# Tuning a nanobody against a Nocardia WYL domain protein

The target is a WYL domain-containing protein from Nocardia cyriacigeorgica: MAFAALAACGDKPGAEPTKRLAEPHRLVAAGTRWYLIAFDNDRGDWRTFRLDRITTVHRTGVRVPARELPDGMNAAAWLTRSPRRTAGVRQARVLLHEPLTHAQHRLSAHQGILEPADDNTCLLTTYPDTPEYLAAQLAVLPIPYTLLDPPELAPLLRRLAERAMAALPDDH

The starting binder is a 116-residue nanobody: EVQLVESGGGLVQAGGSLRLSCAASGSISDLILMGWYRQAPGKQRVVVASITTKGTTYYSNSVKGRFTISRDNAKNTVYLQMNSLKPEDTAVYYCWLHLRGRPAYWGQGTQVTVSS

The predicted pose of the binder on its target:
């Protein structure tokens, strides 16, 4: 991983772009925006930059060992813990009724992170997105599952299922 | 073919505790998960806590640290220990379960009322 010099507009109106040395880590989408998660070497801490606020990027040519997020946290989980990124987005957790070894061949990597649970189940944690998008993503999963959280997805899933059924002829 | 019997609800003052139980019987050999939902007046049912047959637990953020779900595998019974109860915990609590690949089964519900 290489250091980058980033110039980004500040949070305050009219502020000059601020240059920072950072170690880029991940690009993550949330809602309608993209975010860069990076270690800010000037502050000695992890920062999230809005991609649309970054004005320039210069690669310094200086390489360093890759850092891990705190507590081994994945980028999506880290992003959802920031107050600036939690508006309008959620992260779903579902228990898939298949072992990890089967589920990882039936799901794409874009659907989230899989972790083992019991002998015949595994946990899917989605990347953060709007509840409406997550409900649609869950509705098309090819594996039986149990919704664990968040609670607001349950009525969205119910409405999706009801609309799908209502679109069909009555076969009584 | 699947029956769920809840018990342990009641009236309690804020800060108090209650323990709910739910026994499952019938054709449950494919049991994956049991748990609790709750429904406050005028609101939809929402998840509270879940436990797998191997004892892995999941909690909603609103109850994490205050509620504990546990399981007696020999009796196919789950328990919800509810501590530090708040008025906002007032709801009908429904036991539920999932068999592999089947729609959820629901109990009749038990009322929990927390007074200030």
């Amino acid at each position: 991983m290489a250091f980058a010099a980033l110039a980004a507009c500040g949070d305050k109106p009219g502020a000059e772009p601020t240059k920072r040395l950072a170690e880029p880590h991940r690009l993550v989408a949330a809602g309608t925006r993209w975010y860069l998660i990076a270690f800010d070497n000037d502050r000695g801490d992890w920062r999230t930059f809005r991609l649309d606020r970054i004005t320039t990027v210069h690669r310094t040519g200086v390489r360093v060992p890759a850092r891990e997020l705190p507590d081994g946290m994945n980028a999506a989980a880290w992003l959802t813990r920031s107050p600036r990124r939690t508006a309008g987005v959620r992260q779903a957790r579902v228990l898939l009724h298949e072992p990890l070894t089967h589920a990882q061949h039936r799901l794409s990597a874009h659907q989230g992170i899989l972790e083992p649970a019991d002998d015949n189940t595994c946990l899917l944690t989605t990347y953060p997105d709007t509840p409406e998008y997550l409900a649609a993503q869950l509705a098309v999963l090819p594996i039986p599952y149990t919704l664990l959280d968040p609670p607001e997805l349950a009525p969205l899933l119910r409405r999706l299922a009801e609309r799908a059924m209502a679109a069909l002829p009555d076969d009584h | 073919e699947v029956q769920l019997v809840e018990s342990g609800g009641g009236l309690v003052q804020a800060g108090g505790s209650l323990r709910l139980s739910c026994a499952a019987s019938g054709s449950i050999s494919d049991l994956i998960l049991m748990g609790w939902y709750r429904q406050a007046p005028g609101k939809q049912r929402v998840v509270v806590a879940s436990i797998t047959t191997k004892g892995t637990t999941y909690y909603s953020n609103s109850v994490k640290g205050r509620f504990t779900i546990s399981r007696d595998n020999a009796k196919n019974t789950v328990y919800l220990q509810m501590n530090s109860l708040k008025p906002e915990d007032t709801a009908v609590y429904y036991c539920w379960l999932h068999l592999r690949g089947r729609p959820a089964y629901w109990g009749q519900g038990t009322q929990v009322t927390v007074s200030s």

The site lies mostly on the target's strands, where greasy Leu95 and Leu148 are joined by polar Thr146, acidic Asp118 and a loop residue, His97. The nanobody brings all three binding loops (CDR1, CDR2 and CDR3) to this surface, while its framework rests against the target's Pro151 and Pro155.

Every structure and change in binding here is predicted, not measured. Residues are numbered sequentially along each chain, not by an antibody scheme. Each variant makes its swaps in the incumbent, the best nanobody so far, and is judged against it.

1. Binder Lys54 in CDR2 lies against the target's Asp118 and forms a salt bridge with its Asp119, while the backbone of CDR3's Gly101 hydrogen-bonds to target His97. Are K54L and G101L tolerated without loss of affinity? No, predicted affinity falls, and the variant has no reliable pose. Losing the charge pair or glycine's flexibility could be responsible.

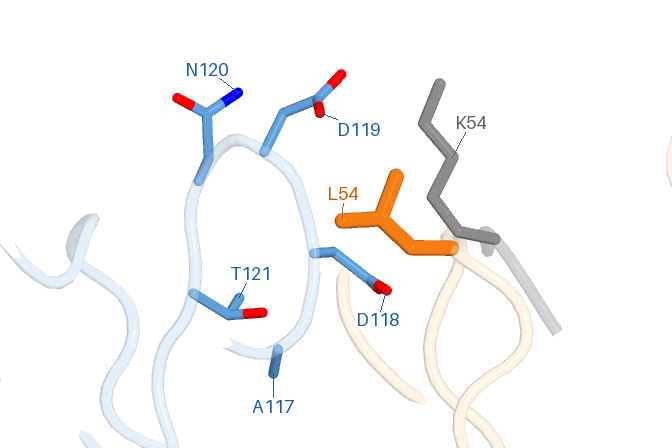
K54L overlaid on the earlier pose, with the old side chain gray, the new one orange, and target residues including Asp118 and Asp119 blue. In every panel, a dashed line is a polar contact in that particular model; some don't hold up in repeat predictions, and the text doesn't count them.

2. In CDR3, His98 touches target His97 and Thr146 and hydrogen-bonds to the latter, while binder Arg100 bonds to the backbone of that His97. Are H98V and R100Y harmful or helpful to the complex? Harmful, the prediction says. No clear binding geometry emerges, though valine's side chain certainly cannot replace the histidine's hydrogen bond.

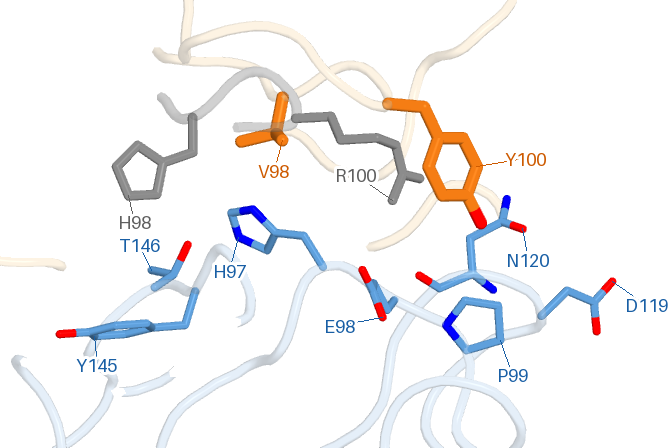
H98V and R100Y near target His97, Tyr145 and Thr146.

3. Tyr58 in CDR2 rests on the target's Leu95 and Leu148. Does Y58I help or hurt? It helps predicted binding, and this variant becomes the incumbent. Ile58 keeps only the Leu148 contact, but the framework gains: Tyr37 hydrogen-bonds to the backbone of target Leu147, Val47 reaches target Leu148, and Gln44 moves from target Pro155 to Pro151. Binder His98 stops packing against target His97. A smaller hydrophobic side chain may let the framework settle closer to the strand.

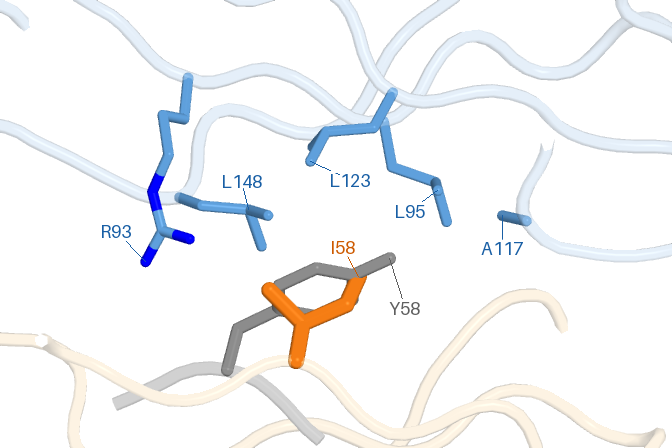
Y58I among target Arg93, Leu95, Leu123 and Leu148.

4. Thr56 in CDR2 sits against target Ala117 and hydrogen-bonds to its backbone. Would T56Q tighten or loosen the grip on the target? It is predicted to loosen it greatly. Flexible glutamine may fit this spot poorly, but without a trustworthy pose the contacts cannot explain the drop.

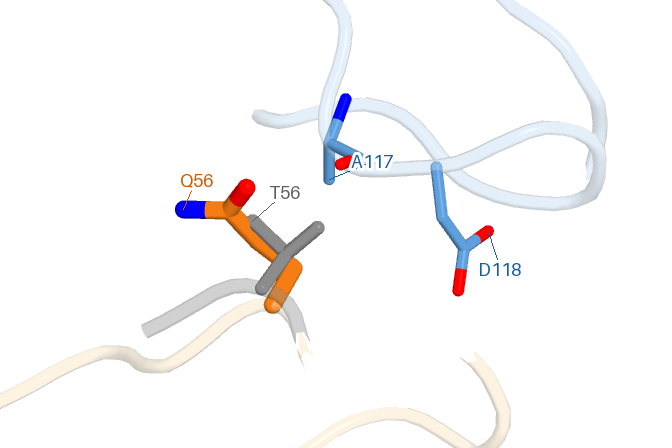
T56Q beside target Ala117 and Asp118.

5. In CDR2, Thr53 only grazes target Asp118, and Ile58 leans on target Leu148. Is binding lost with T53R and I58R? Yes, predicted binding declines sharply, leaving no dependable pose. A charge beside the target's leucines is a plausible cause, although this pair does not separate the swaps.

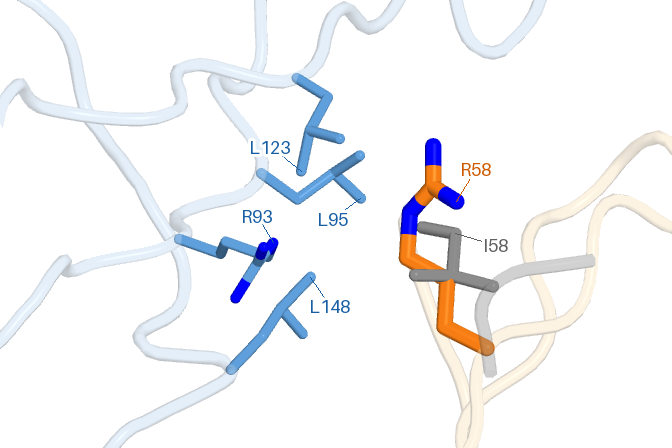
I58R with target Arg93, Leu95 and Leu148.

6. Binder Lys54 engages the target's Asp118 and Asp119, and nearby Thr56 holds target Ala117. Are K54Y and T56Y tolerated without loss of affinity? No, much of the computed affinity is lost, and the nanobody cannot be placed with confidence. The salt bridge necessarily goes, and two rings so close together may crowd the loop.

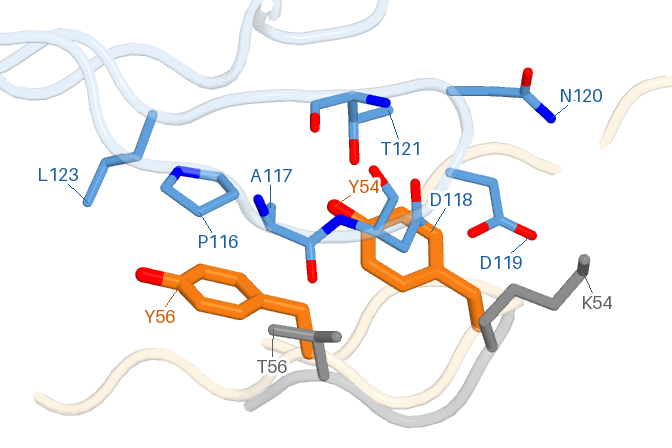
K54Y and T56Y overlaid on the earlier pose, by target Ala117, Asp118 and Asp119.

7. Leu33 in CDR1 nestles against target Leu95 and Thr146, while binder Arg100 now just brushes target His97. Are L33S and R100I harmful or helpful to the complex? Very harmful, as modelled, with no settled pose. Small, polar serine probably gives up useful hydrophobic packing, though R100I may share the blame.

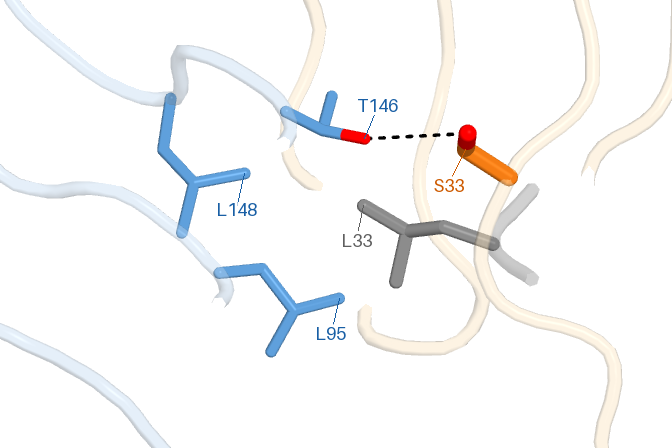
L33S facing target Leu95, Thr146 and Leu148.

8. Binder Leu33 covers target Leu95 and Thr146, and CDR2's Tyr59 makes a backbone hydrogen bond to target Arg93. Do L33P and Y59M help or hurt? They hurt predicted binding badly. The new contacts are uncertain, but proline can distort a backbone, whereas methionine could in principle keep the bond to Arg93.

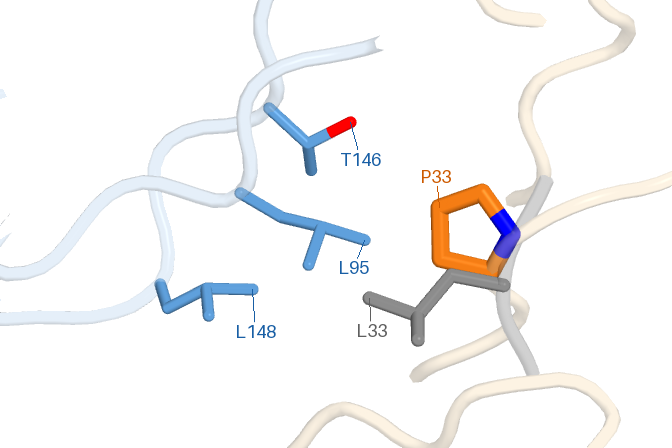
L33P next to target Leu95, Thr146 and Leu148.

9. Binder His98 both presses on and hydrogen-bonds to target Thr146. Does H98K improve binding, or is it a liability? It is a predicted liability. Lys98 merely skims target His97 and Thr146. Binder Leu33 also loses touch with Thr146, and binder Thr52 trades its hydrogen bond to target Asp118 for simple contact. The compact, polar ring seems to provide an anchor that a flexible lysine cannot.

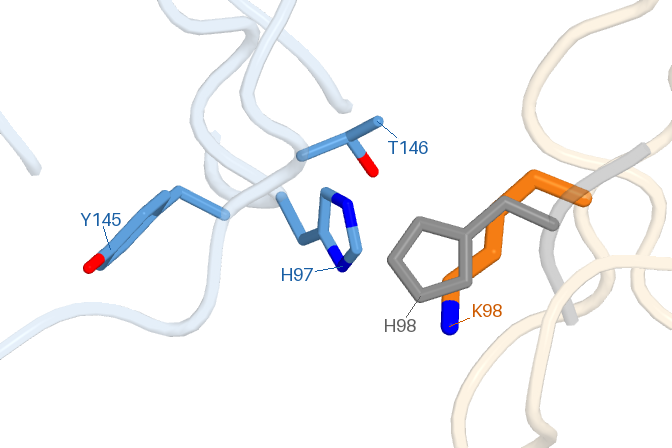
H98K with target His97, Tyr145 and Thr146.

10. Binder Thr53 and Arg100 make only glancing contact, with target Asp118 and His97 respectively. Would T53E and R100L tighten or loosen the grip? The modelled grip loosens a great deal, and no convincing pose remains. Such light contacts explain little, though glutamate may be repelled by the target's Asp118 and Asp119.

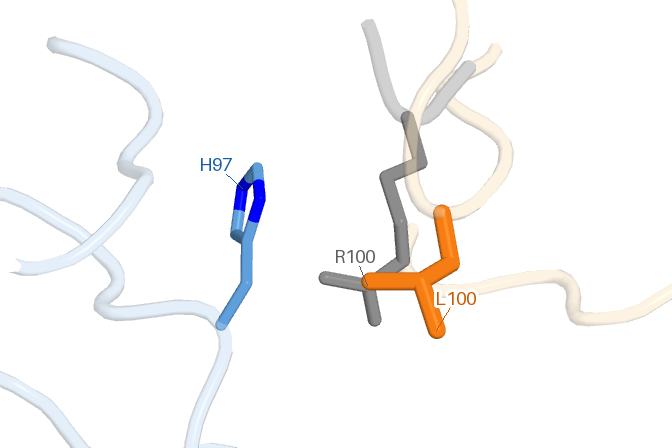
R100L beside target His97.

11. Thr52 in CDR2 hydrogen-bonds to target Asp118. Is binding lost with T52H? Yes, computed binding falls steeply, and the complex has no reliable arrangement. A short hydroxyl side chain suits a nearby carboxylate, and histidine is probably too bulky to take its place.

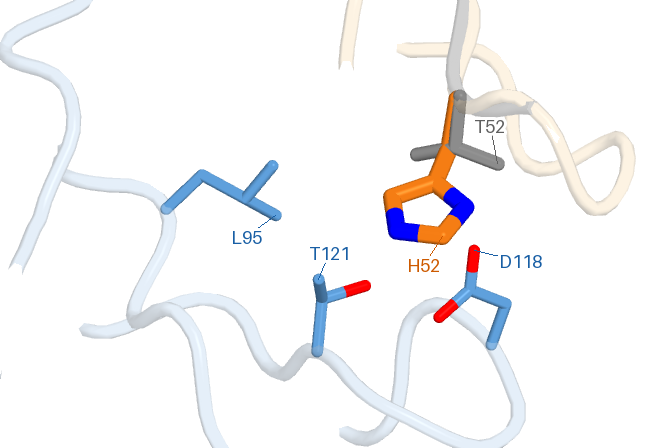
T52H overlaid on the earlier pose, near target Leu95, Asp118 and Thr121.

12. Binder Ile58 contacts target Leu148, and the backbone of its neighbour Tyr59 bonds to target Arg93. Are I58K and Y59R tolerated without loss of affinity? No, the expected loss is large. The pose is unresolved, but two positive charges near the target's leucines and Arg93 look like a poor match.

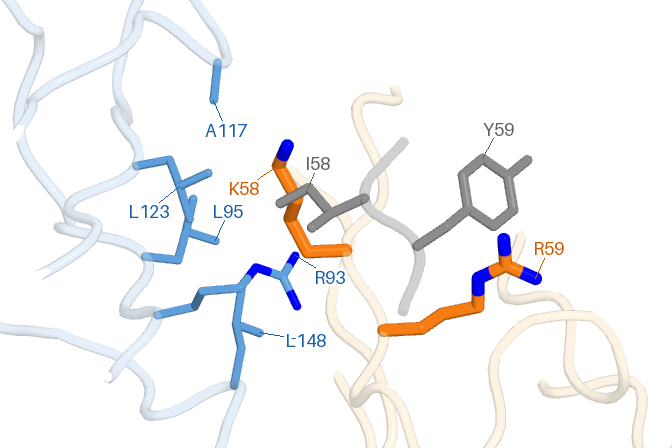
I58K and Y59R among target Arg93, Leu95 and Leu148.

13. Ile32 in CDR1 lies against target His97. Is I32T harmful or helpful to the complex? Strongly harmful in the prediction, which yields no credible pose. Threonine branches like isoleucine but is smaller and polar, suggesting that this position needs hydrophobic bulk.

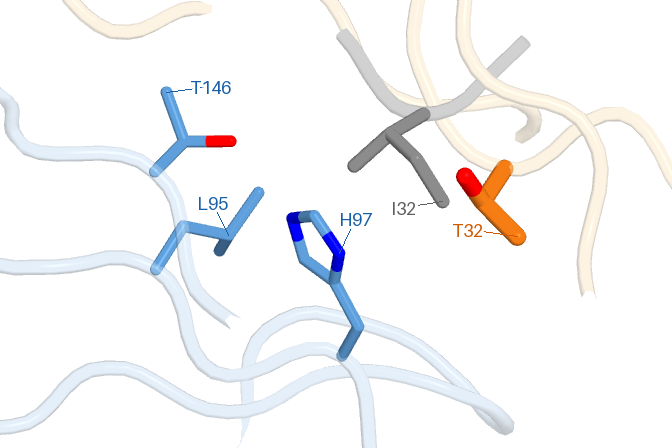
I32T with target Leu95, His97 and Thr146.

14. Binder Ile58 meets target Leu148, and binder His98 holds target Thr146. Do I58F and H98E help or hurt? They hurt modelled binding severely, and the contacts cannot be read. Both may contribute: phenylalanine restores a ring where removing one helped, and glutamate replaces the histidine that lysine could not stand in for.

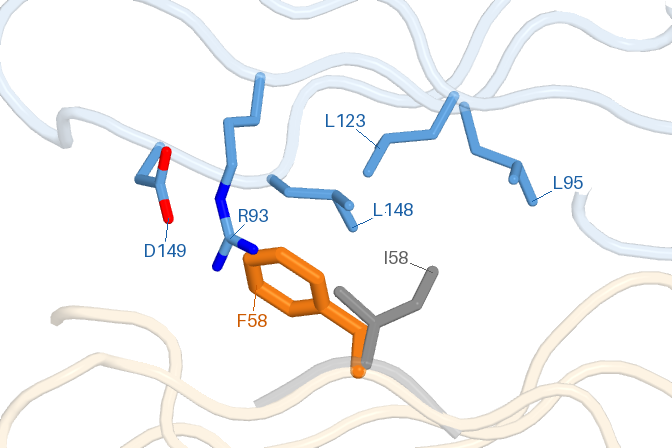
I58F overlaid on the earlier pose, by target Leu95, Leu123 and Leu148.

15. Binder Leu33 fits against target Leu95 and Thr146, while binder Tyr59 reaches target Arg93 through its backbone. Does the pair L33W and Y59I improve binding, or is it a liability? It is a serious predicted liability, with no firm pose. Tryptophan may overfill leucine's space, though Y59I cannot be cleared.

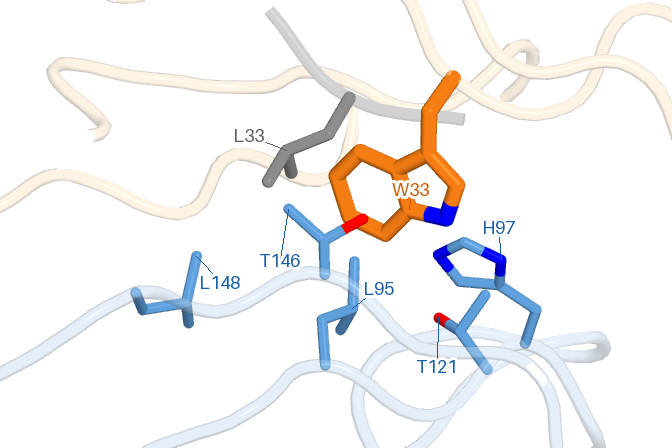
L33W near target Leu95, His97, Thr146 and Leu148.

16. Binder Thr53 scarcely reaches target Asp118, while Lys54 beside it rests on that aspartate and pairs with target Asp119. Would T53R and K54G tighten or loosen the grip? They are predicted to tighten it, and both join Y58I in the new incumbent. Arg53 still only grazes Asp118, but Gly54 hydrogen-bonds to it through the backbone. Glycine may let the loop turn toward the aspartate while arginine preserves its positive charge, though neither swap is tested alone. The salt bridge is dispensable here, and I58R now looks the likelier culprit in variant 5.

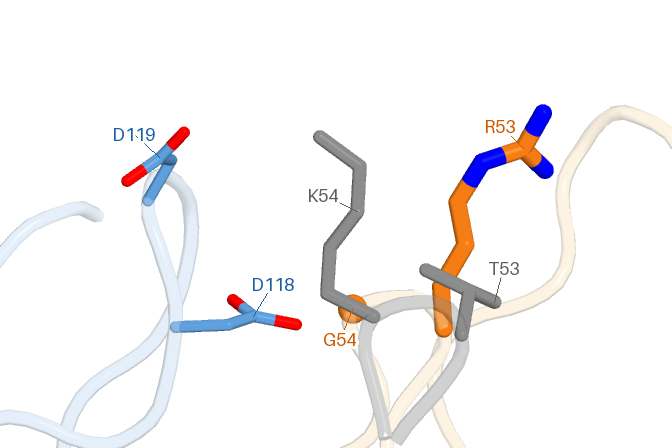
T53R and K54G beside target Asp118 and Asp119.

17. Binder Thr56 touches target Ala117 and bonds to its backbone, and binder Tyr59 bonds to target Arg93. Is binding lost with T56Y and Y59W? No, predicted binding is roughly preserved, so the incumbent stays. Tyr56 loses the hydrogen bond but still contacts Ala117, and Trp59 keeps the backbone bond. Ring packing may compensate in a way glutamine could not. This also casts suspicion on K54Y in variant 6, although the loop has since changed.

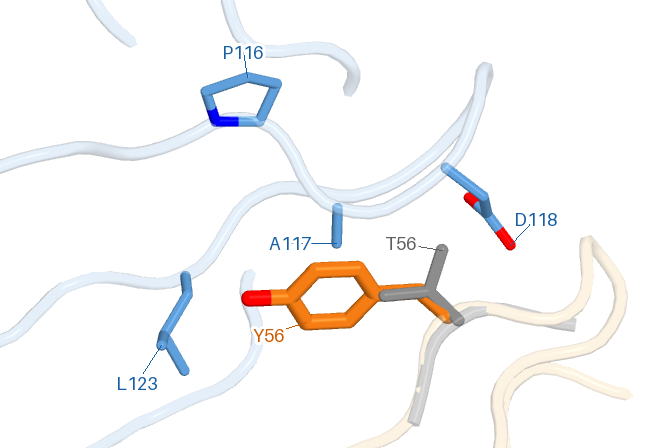
T56Y with target Pro116, Ala117 and Asp118.

18. Binder Leu33 sits on target Leu95 and Thr146, and CDR2's Ser50 lightly brushes target Leu148. Are L33I and S50T tolerated without loss of affinity? Yes, predicted affinity even improves, and both swaps are kept. Ile33 retains both partners, while Thr50 makes no consistent target contact. These beta-branched residues may steady the nanobody's strands, but the contacts do not explain the gain or credit either swap.

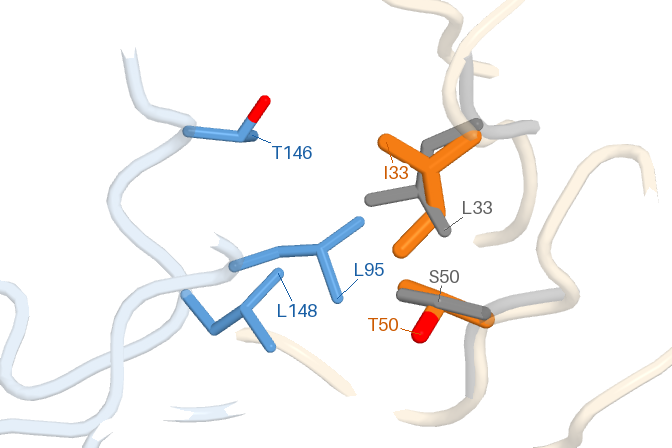
L33I and S50T near target Leu95, Thr146 and Leu148.

The best design is variant 18, carrying L33I, S50T, T53R, K54G and Y58I. It is predicted to bind far better than the start, with moderate confidence in its interface. Its sequence is: EVQLVESGGGLVQAGGSLRLSCAASGSISDLIIMGWYRQAPGKQRVVVATITRGGTTIYSNSVKGRFTISRDNAKNTVYLQMNSLKPEDTAVYYCWLHLRGRPAYWGQGTQVTVSS

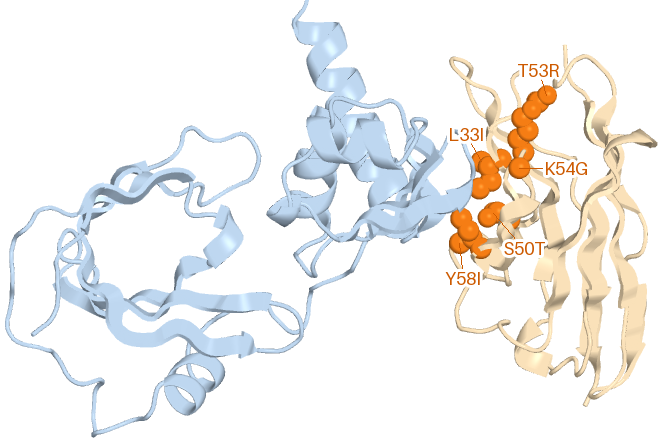
The final complex, with the target pale blue, the binder pale orange and the side chains that differ from the start as orange spheres.

What does this target want from a binder? The predictions favor medium-sized aliphatic side chains at binder positions 32, 33 and 58, facing target His97, Leu95 and Leu148 respectively. Around them they favor precise polar contacts: binder His98 to target Thr146, and binder Thr52 and the Gly54 backbone to target Asp118. Binder position 56 accepts threonine or, in the later loop, tyrosine against target Ala117, while an aromatic residue at 59 keeps a backbone bond to target Arg93.

In the model, the binder's Trp96 and Arg100 add contacts with target Thr146 and His97. Its framework residues Tyr37, Gln44, Val46 and Val47 cover the target from Leu147 to Pro151, though they are never varied.

The predictions argue most directly against threonine at binder position 32, histidine at 52, glutamine at 56 and lysine at 98. Less certainly, because the swaps come in pairs, they disfavor charges at 58, an acid at 53, and serine, proline or tryptophan at 33.